# Reading a nanobody interface on DIB1

The target is the spliceosomal protein DIB1 from Microsporidia, and the binder is a nanobody.

Target sequence: MINTLESLDAVNGAVGGTSCKLVVVRFGDRGDPLCIHMDGLLERICLALSNYVEIYVCERSSVRELVDPMGLDSPVNIMCFFNRRHIKIDCSSGDNDKINFFIENEEMLIELFTLAYKAGVKGKGIVRSPFKLRELQGEI

Starting nanobody: QVQLVESGGGLVQPGGRLRLSCAASGFTFYFTGMQWYRQSPGTERELVAAISGIDGITDYGDSVKGRFTISRDNAKTTVYLEMNSLKPEDTATYYCSAEDGGKQYWGRGTQVTVSS

The predicted pose of the binder on its target:
Amino acid sequence: MINTLESLDAVNGAVGGTSCKLVVVRFGDRGDPLCIHMDGLLERICLALSNYVEIYVCERSSVRELVDPMGLDSPVNIMCFFNRRHIKIDCSSGDNDKINFFIENEEMLIELFTLAYKAGVKGKGIVRSPFKLRELQGEI
Amino acid sequence: QVQLVESGGGLVQPGGRLRLSCAASGFTFYFTGMQWYRQSPGTERELVAAISGIDGITDYGDSVKGRFTISRDNAKTTVYLEMNSLKPEDTATYYCSAEDGGKQYWGRGTQVTVSS
């Protein structure tokens, strides 16, 4: 079961108030088909990751002041945080700040979040995807 | 590209006050912790003040507690250092700093001189 963050204060509370776990936030719109599909994937994996990852969803309209500064323009925008630090993910997408494309493969998504968690534990601010972008997008 | 640009330094008398500004760009400012460091000739850089991203938790070096205040304006992507009750010992180059992607970034610094 994935909790919804309904305000900027709620986002701040989740990111700032969670220790020893990776905080994952999907920004987007609940009515968007890609968000519905992505949220279904996130729901299926959240229990497997619950010991070290907390997953949230957030309506773009609830955090309008973040949309432009953070570039939350895609249908799906997934950002990771550990100990108040933004953890970047280099998927060779041209935007390391977030995952802003759909990933259908559950095992790849689990691996990316696990690597982001491990990076956070080690005090690092970025991970490199072990998968090619086309693999993540389901093209090979 | 990360850019940090300090301003507001100058010459001031003991007991005076200054406000330093650091304009930041090239990273996700809202989620990034910001710091002020200072360095006098012949010494190592020392942390003066820090403010976390998100919840704005502040921390201060012992020698400046109660006299200096760090703050941030997320809309202007700017961090400030309010410096009150300045002492000759506060004379230094003051640097704005941020950690992004595991790397520490620095501005060019602004000089603060406290002298009668």
């Amino acid at each position: 079961m994935i909790n919804t963050l309904e305000s900027l204060d709620a986002v701040n509370g989740a990111v700032g108030g969670t220790s020893c776990k990776l905080v994952v936030v999907r920004f987007g719109d609940r009515g968007d088909p890609l968000c519905i599909h992505m949220d279904g994937l996130l729901e299926r994996i959240c229990l497997a990751l619950s010991n070290y990852v907390e997953i949230y969803v957030c309506e773009r309209s609830s955090v309008r002041e973040l949309v432009d500064p953070m570039g939350l323009d895609s249908p799906v925008n997934i950002m990771c945080f550990f100990n108040r630090r933004h953890i970047k993910i280099d998927c060779s997408s041209g935007d390391n700040d977030k995952i802003n494309f759909f990933i259908e493969n559950e095992e790849m998504l689990i691996e990316l979040f696990t690597l982001a968690y491990k990076a956070g534990v080690k005090g690092k601010g970025i991970v490199r995807s072990p998968f090619k972008l086309r693999e993540l997008q389901g093209e090979i | 590209q990360v850019q940090l640009v300090e301003s507001g330094g100058g010459l001031v008398q003991p007991g005076g006050r200054l406000r330093l500004s650091c304009a930041a760009s090239g990273f996700t400012f809202y989620f990034t912790g910001m710091q002020w460091y200072r360095q006098s000739p012949g010494t190592e850089r020392e942390l003066v003040a820090a403010i976390s991203g998100i919840d704005g938790i502040t921390d201060y070096g012992d020698s400046v507690k109660g006299r200096f205040t760090i703050s941030r304006d997320n809309a202007k992507t700017t961090v400030y250092l309010e410096m009150n009750s300045l002492k000759p010992e506060d004379t230094a180059t003051y640097y704005c700093s941020a950690e992004d992607g595991g790397k520490q970034y620095w501005g060019r610094g602004t000089q603060v001189t406290v002298s009668s």

The site combines helix residues such as Leu8, Asn12, Val15, Leu66 and Met70, strand residues Met79, Phe81, Lys88 and Ile126, and loops carrying Arg84, Arg85, Asp97 and Gly125. Numbering runs sequentially along each chain, not by an antibody scheme.

All structures, and all verdicts on whether a substitution helps, hurts or leaves binding alone, are computed rather than measured. Each design is compared with the template, the best design so far.

## 1. Y30L

Problem: What happens when the binder's Tyr30, in CDR1, becomes leucine?

Solution: The model finds this design less likely to bind. Tyr30 rests against the target's Leu8 and Leu66 and hydrogen-bonds to Asn12. The variant cannot be placed reliably, so its contacts are unknown, but leucine offers neither a flat ring nor a hydroxyl.

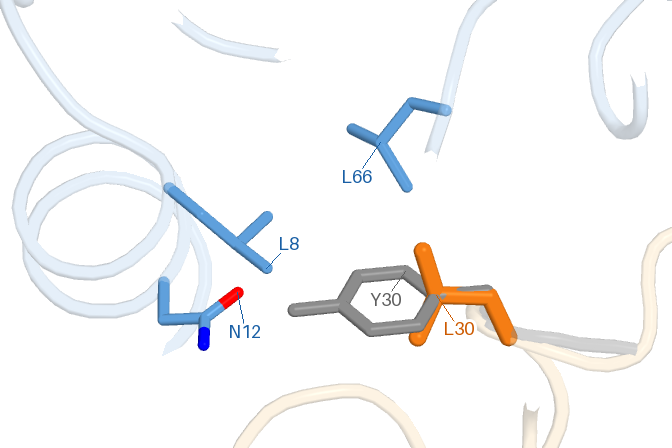
Y30L overlaid on the template's pose, with the old side chain gray, the new one orange and target Leu8, Asn12 and Leu66 blue. Dashes in these pictures mark polar contacts in a single prediction; the text goes by what most predictions agree on, which may be fewer bonds.

## 2. I54D

Problem: How does aspartate fare in place of the binder's Ile54, in CDR2?

Solution: Binding becomes less likely, by the model. Ile54 lies against the target's Asn12 and Val15, whereas the variant has no dependable pose. A charge may be costly beside the nonpolar valine.

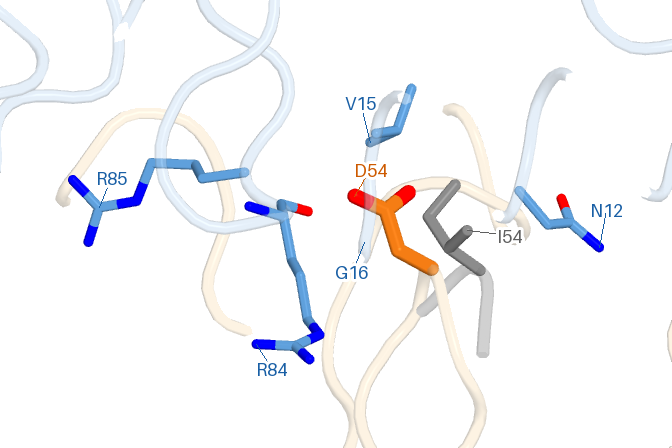
I54D overlaid on the template's pose, near target Asn12, Val15 and Arg84.

## 3. T28K

Problem: What follows from replacing the binder's Thr28, in CDR1, with lysine?

Solution: This design is more likely to bind, by the model, and becomes the template. Threonine touches the target's Met70; lysine keeps that contact and reaches Asp97, where its positive charge plausibly helps. Binder Phe31 also gains target Leu66, while Asn12 loses its hydrogen bond with binder Tyr30 and its packing with Ile54.

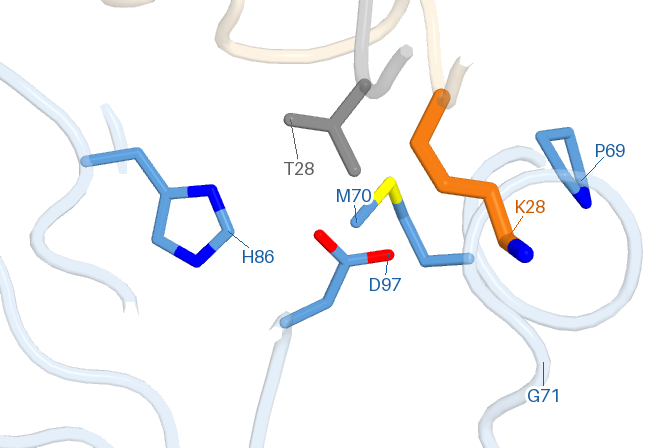
T28K with target Pro69, Met70 and Asp97.

## 4. Y30F

Problem: What is the effect of phenylalanine at the binder's Tyr30?

Solution: The predicted chance of binding is about the same, so the template stays. Both rings sit against the target's Leu66, Pro69 and Met70. Tyrosine makes no hydrogen bond to Asn12 in this template, which may explain why its hydroxyl is dispensable here.

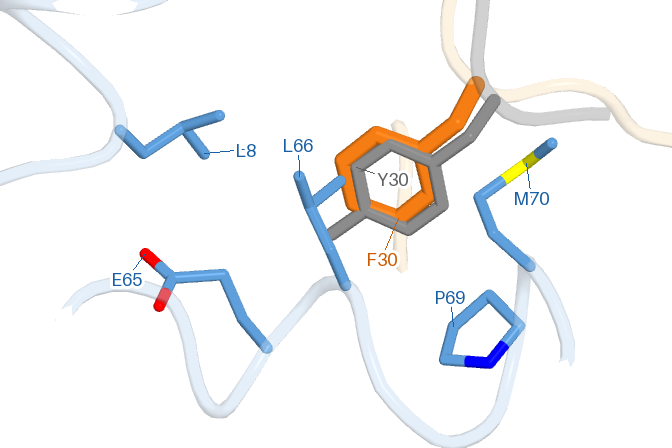
Y30F with target Leu66, Pro69 and Met70.

## 5. I54L

Problem: What happens when the binder's Ile54 becomes its isomer, leucine?

Solution: The model rates the design less likely to bind. Ile54 now touches the target's Val15, Phe81 and Arg84, and its backbone hydrogen-bonds to Asn12. Leucine yields no trustworthy pose. Since the two are equally large and similarly nonpolar, the position seems sensitive to shape.

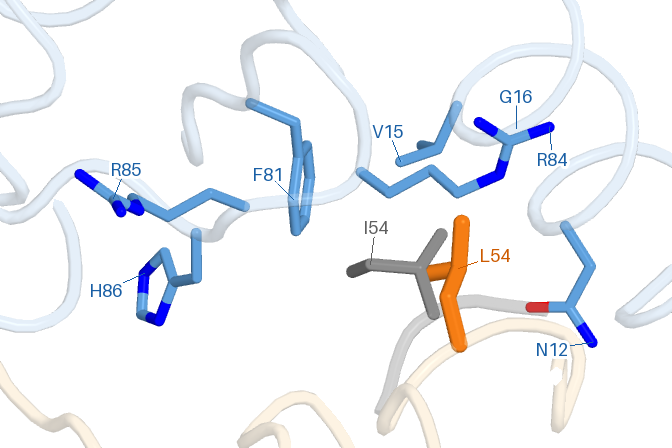
I54L with target Asn12, Val15, Phe81 and Arg84.

## 6. I54P

Problem: How does proline fare at the binder's Ile54?

Solution: By the model, binding is more likely, and I54P joins the template. Proline keeps the backbone hydrogen bond to target Asn12 and the contact with Val15, but gives up Phe81 and Arg84. Binder Tyr30 regains its bond to Asn12 and leaves Met70. A compact residue may let both loops settle better against the helix.

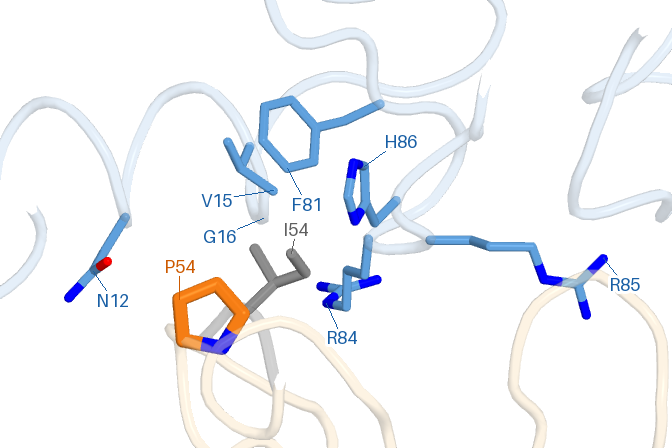
I54P with target Asn12, Val15, Phe81 and Arg84.

## 7. G101D

Problem: What does aspartate do in place of the binder's Gly101, in CDR3?

Solution: It makes the design less likely to bind, by the model. Glycine only grazes the target's Lys88, Gly125 and Ile126, while aspartate packs against Lys88 and forms a salt bridge with it. The contacts do not explain the decline; the loop may need glycine's flexibility.

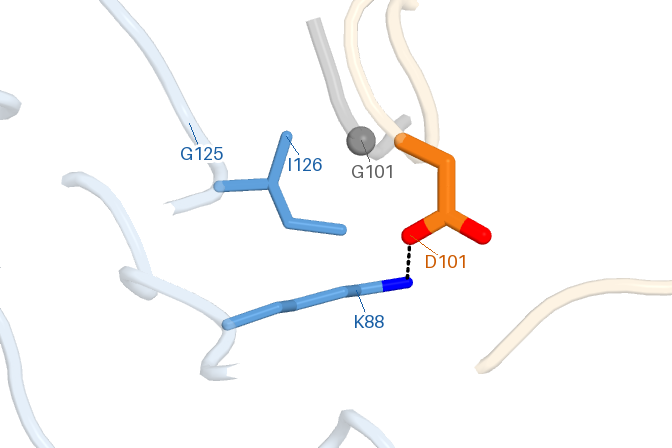
G101D with target Lys88, Gly125 and Ile126.

## 8. D55S

Problem: What happens when the binder's Asp55, in CDR2, becomes serine?

Solution: The predicted likelihood of binding falls. Asp55 touches the target's Gly16 and forms a salt bridge with Arg84; serine merely brushes these and Asn12. Binder Ile57 gains contact with Arg84, and Lys28 hydrogen-bonds to the backbone of target Pro69, but these apparently cannot replace the charge pair.

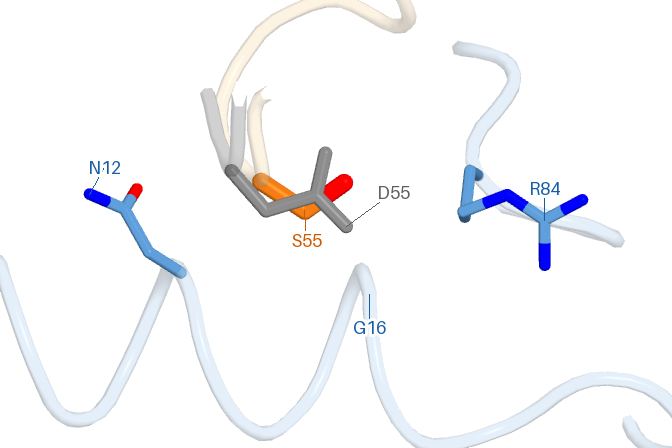
D55S with target Asn12, Gly16 and Arg84.

## 9. Y30W

Problem: How does tryptophan fare at the binder's Tyr30?

Solution: The design is far less likely to bind, by the model. Tryptophan keeps the target's Leu8 and Leu66 and adds Glu65, but loses the hydrogen bond to Asn12. Phenylalanine is tolerated without that bond, albeit in an earlier template, so the bulk of the double ring is the likelier cause.

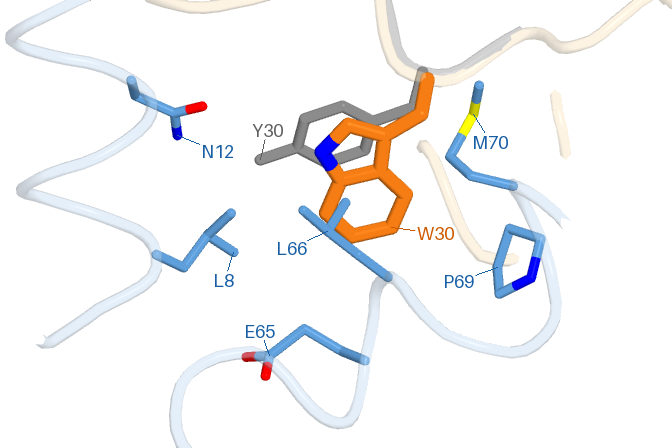
Y30W with target Leu8, Asn12, Glu65 and Leu66.

## 10. G102I

Problem: What follows from replacing the binder's Gly102, in CDR3, with isoleucine?

Solution: The model judges binding more likely, and G102I is carried forward. Glycine scarcely reaches the target's Gly125, whereas isoleucine lies against both Gly125 and Ile126. Binder Gly101 also gains a backbone-to-backbone hydrogen bond with Gly125. Together these seem to outweigh the lost salt bridge between binder Asp100 and target Lys88.

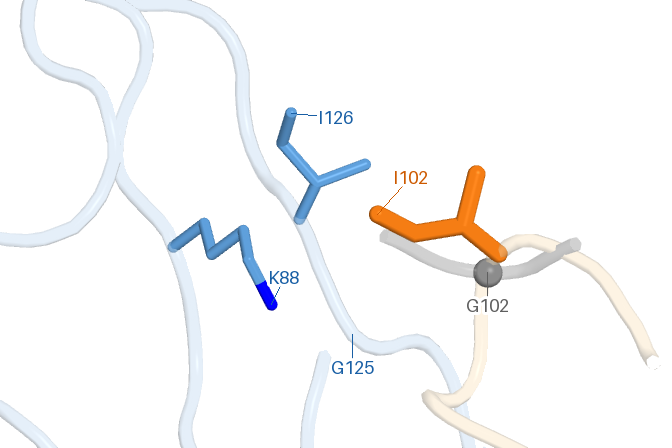
G102I with target Lys88, Gly125 and Ile126.

## 11. S52Y

Problem: What is the effect of tyrosine at the binder's Ser52, in CDR2?

Solution: This design is less likely to bind, by the model. Either residue only skims the target's Arg84. Binder Ile57 gains contact with Arg84, but Pro54 loses target Asn12 and Val15, and Phe31 loses Leu66. The large ring probably displaces its neighbours while adding little itself.

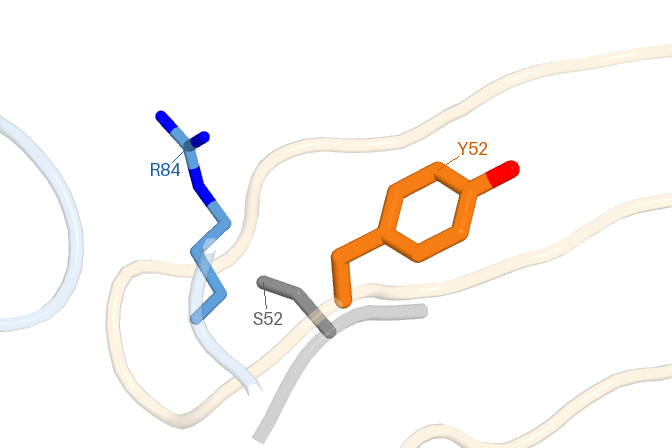
S52Y with target Arg84.

## 12. Y30R

Problem: What happens when the binder's Tyr30 becomes arginine?

Solution: Binding is far less likely in the model. Tyr30 nestles among the target's Leu8, Asn12 and Leu66, hydrogen-bonding to Asn12, while the variant's placement is uncertain. A flexible, charged side chain is presumably a poor partner for the two leucines.

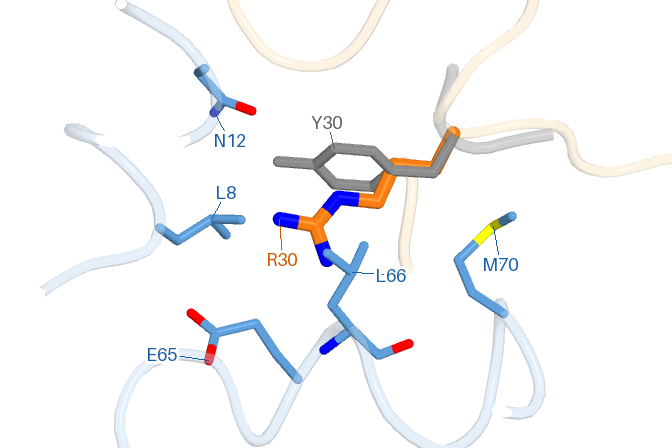
Y30R overlaid on the template's pose, near target Leu8, Asn12 and Leu66.

## 13. Y30N

Problem: How does asparagine fare at the binder's Tyr30?

Solution: The model makes this design far less likely to bind, and offers no reliable pose. Asparagine can form hydrogen bonds, but is probably too short and polar to cover the target's Leu8 and Leu66 as the ring does.

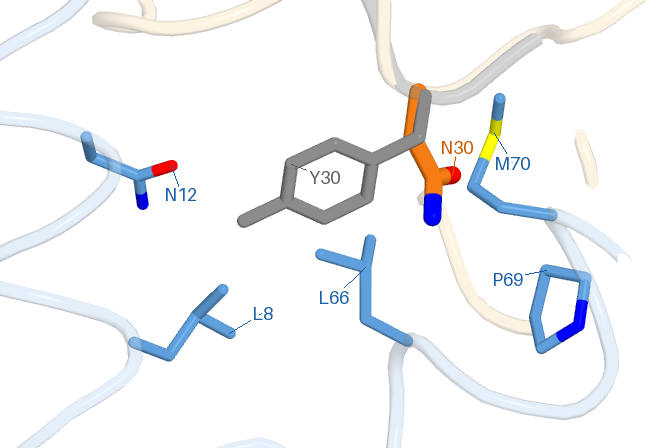
Y30N overlaid on the template's pose, near target Leu8, Asn12 and Leu66.

## 14. I102Q

Problem: What does glutamine do in place of the binder's Ile102?

Solution: The predicted chance of binding drops sharply. Glutamine still touches the target's Ile126 but loses Gly125. This suggests that the spot rewards a branched, nonpolar side chain rather than size alone.

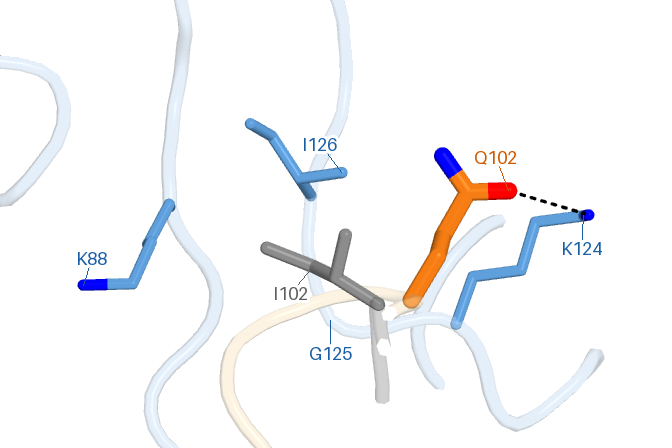
I102Q with target Gly125 and Ile126.

## 15. P54G

Problem: What happens when the binder's Pro54 becomes glycine?

Solution: The design is more likely to bind, by the model, and becomes the template. Proline's packing against the target's Val15 and, in this template, Arg84 disappears, but the backbone hydrogen bond to Asn12 remains. Binder Phe31 now reaches Val15, perhaps using the freed space.

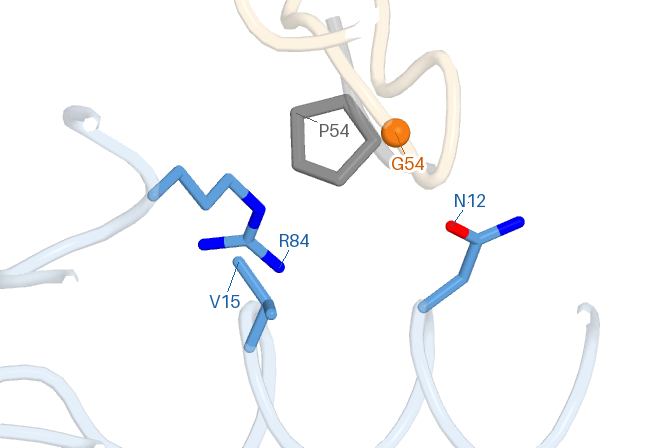
P54G with target Asn12, Val15 and Arg84.

## The resulting design

The best design carries T28K/I54G/G102I. By the model, it is far more likely to bind than the starting nanobody, and its interface is predicted with confidence.

Final sequence: QVQLVESGGGLVQPGGRLRLSCAASGFKFYFTGMQWYRQSPGTERELVAAISGGDGITDYGDSVKGRFTISRDNAKTTVYLEMNSLKPEDTATYYCSAEDGIKQYWGRGTQVTVSS

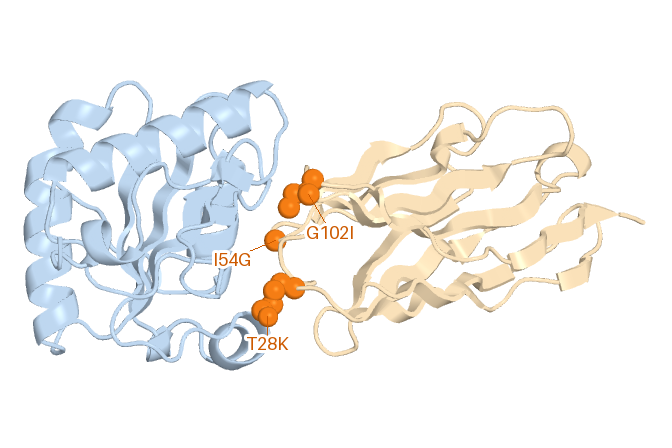
The whole final complex, with the target pale blue, the binder pale orange and the side chains that differ from the start as orange spheres.

## What DIB1 wants from a binder

In CDR1, the predictions favor a single aromatic ring at position 30, where tyrosine covers the target's Leu8 and Leu66 and bonds to Asn12. Lysine suits position 28, ending in a salt bridge with target Asp97. Binder Phe31, never varied, covers target Val15, Leu66, Met70, Met79 and Phe81.

In CDR2, they favor glycine, or failing that proline, at 54, with the backbone bonded to target Asn12, and aspartate at 55 to pair with Arg84.

In CDR3, they favor glycine at 101, bonded to the target's Gly125 backbone, and isoleucine at 102 against Gly125 and Ile126. Binder Glu99 and Asp100, both untested, engage target Arg85 through a salt bridge and a backbone hydrogen bond, respectively.

The predictions disfavor leucine, tryptophan, arginine or asparagine at binder position 30, tyrosine at 52, leucine or aspartate at 54, serine at 55 and glutamine at 102. They also disfavor aspartate at 101, despite the salt bridge it adds.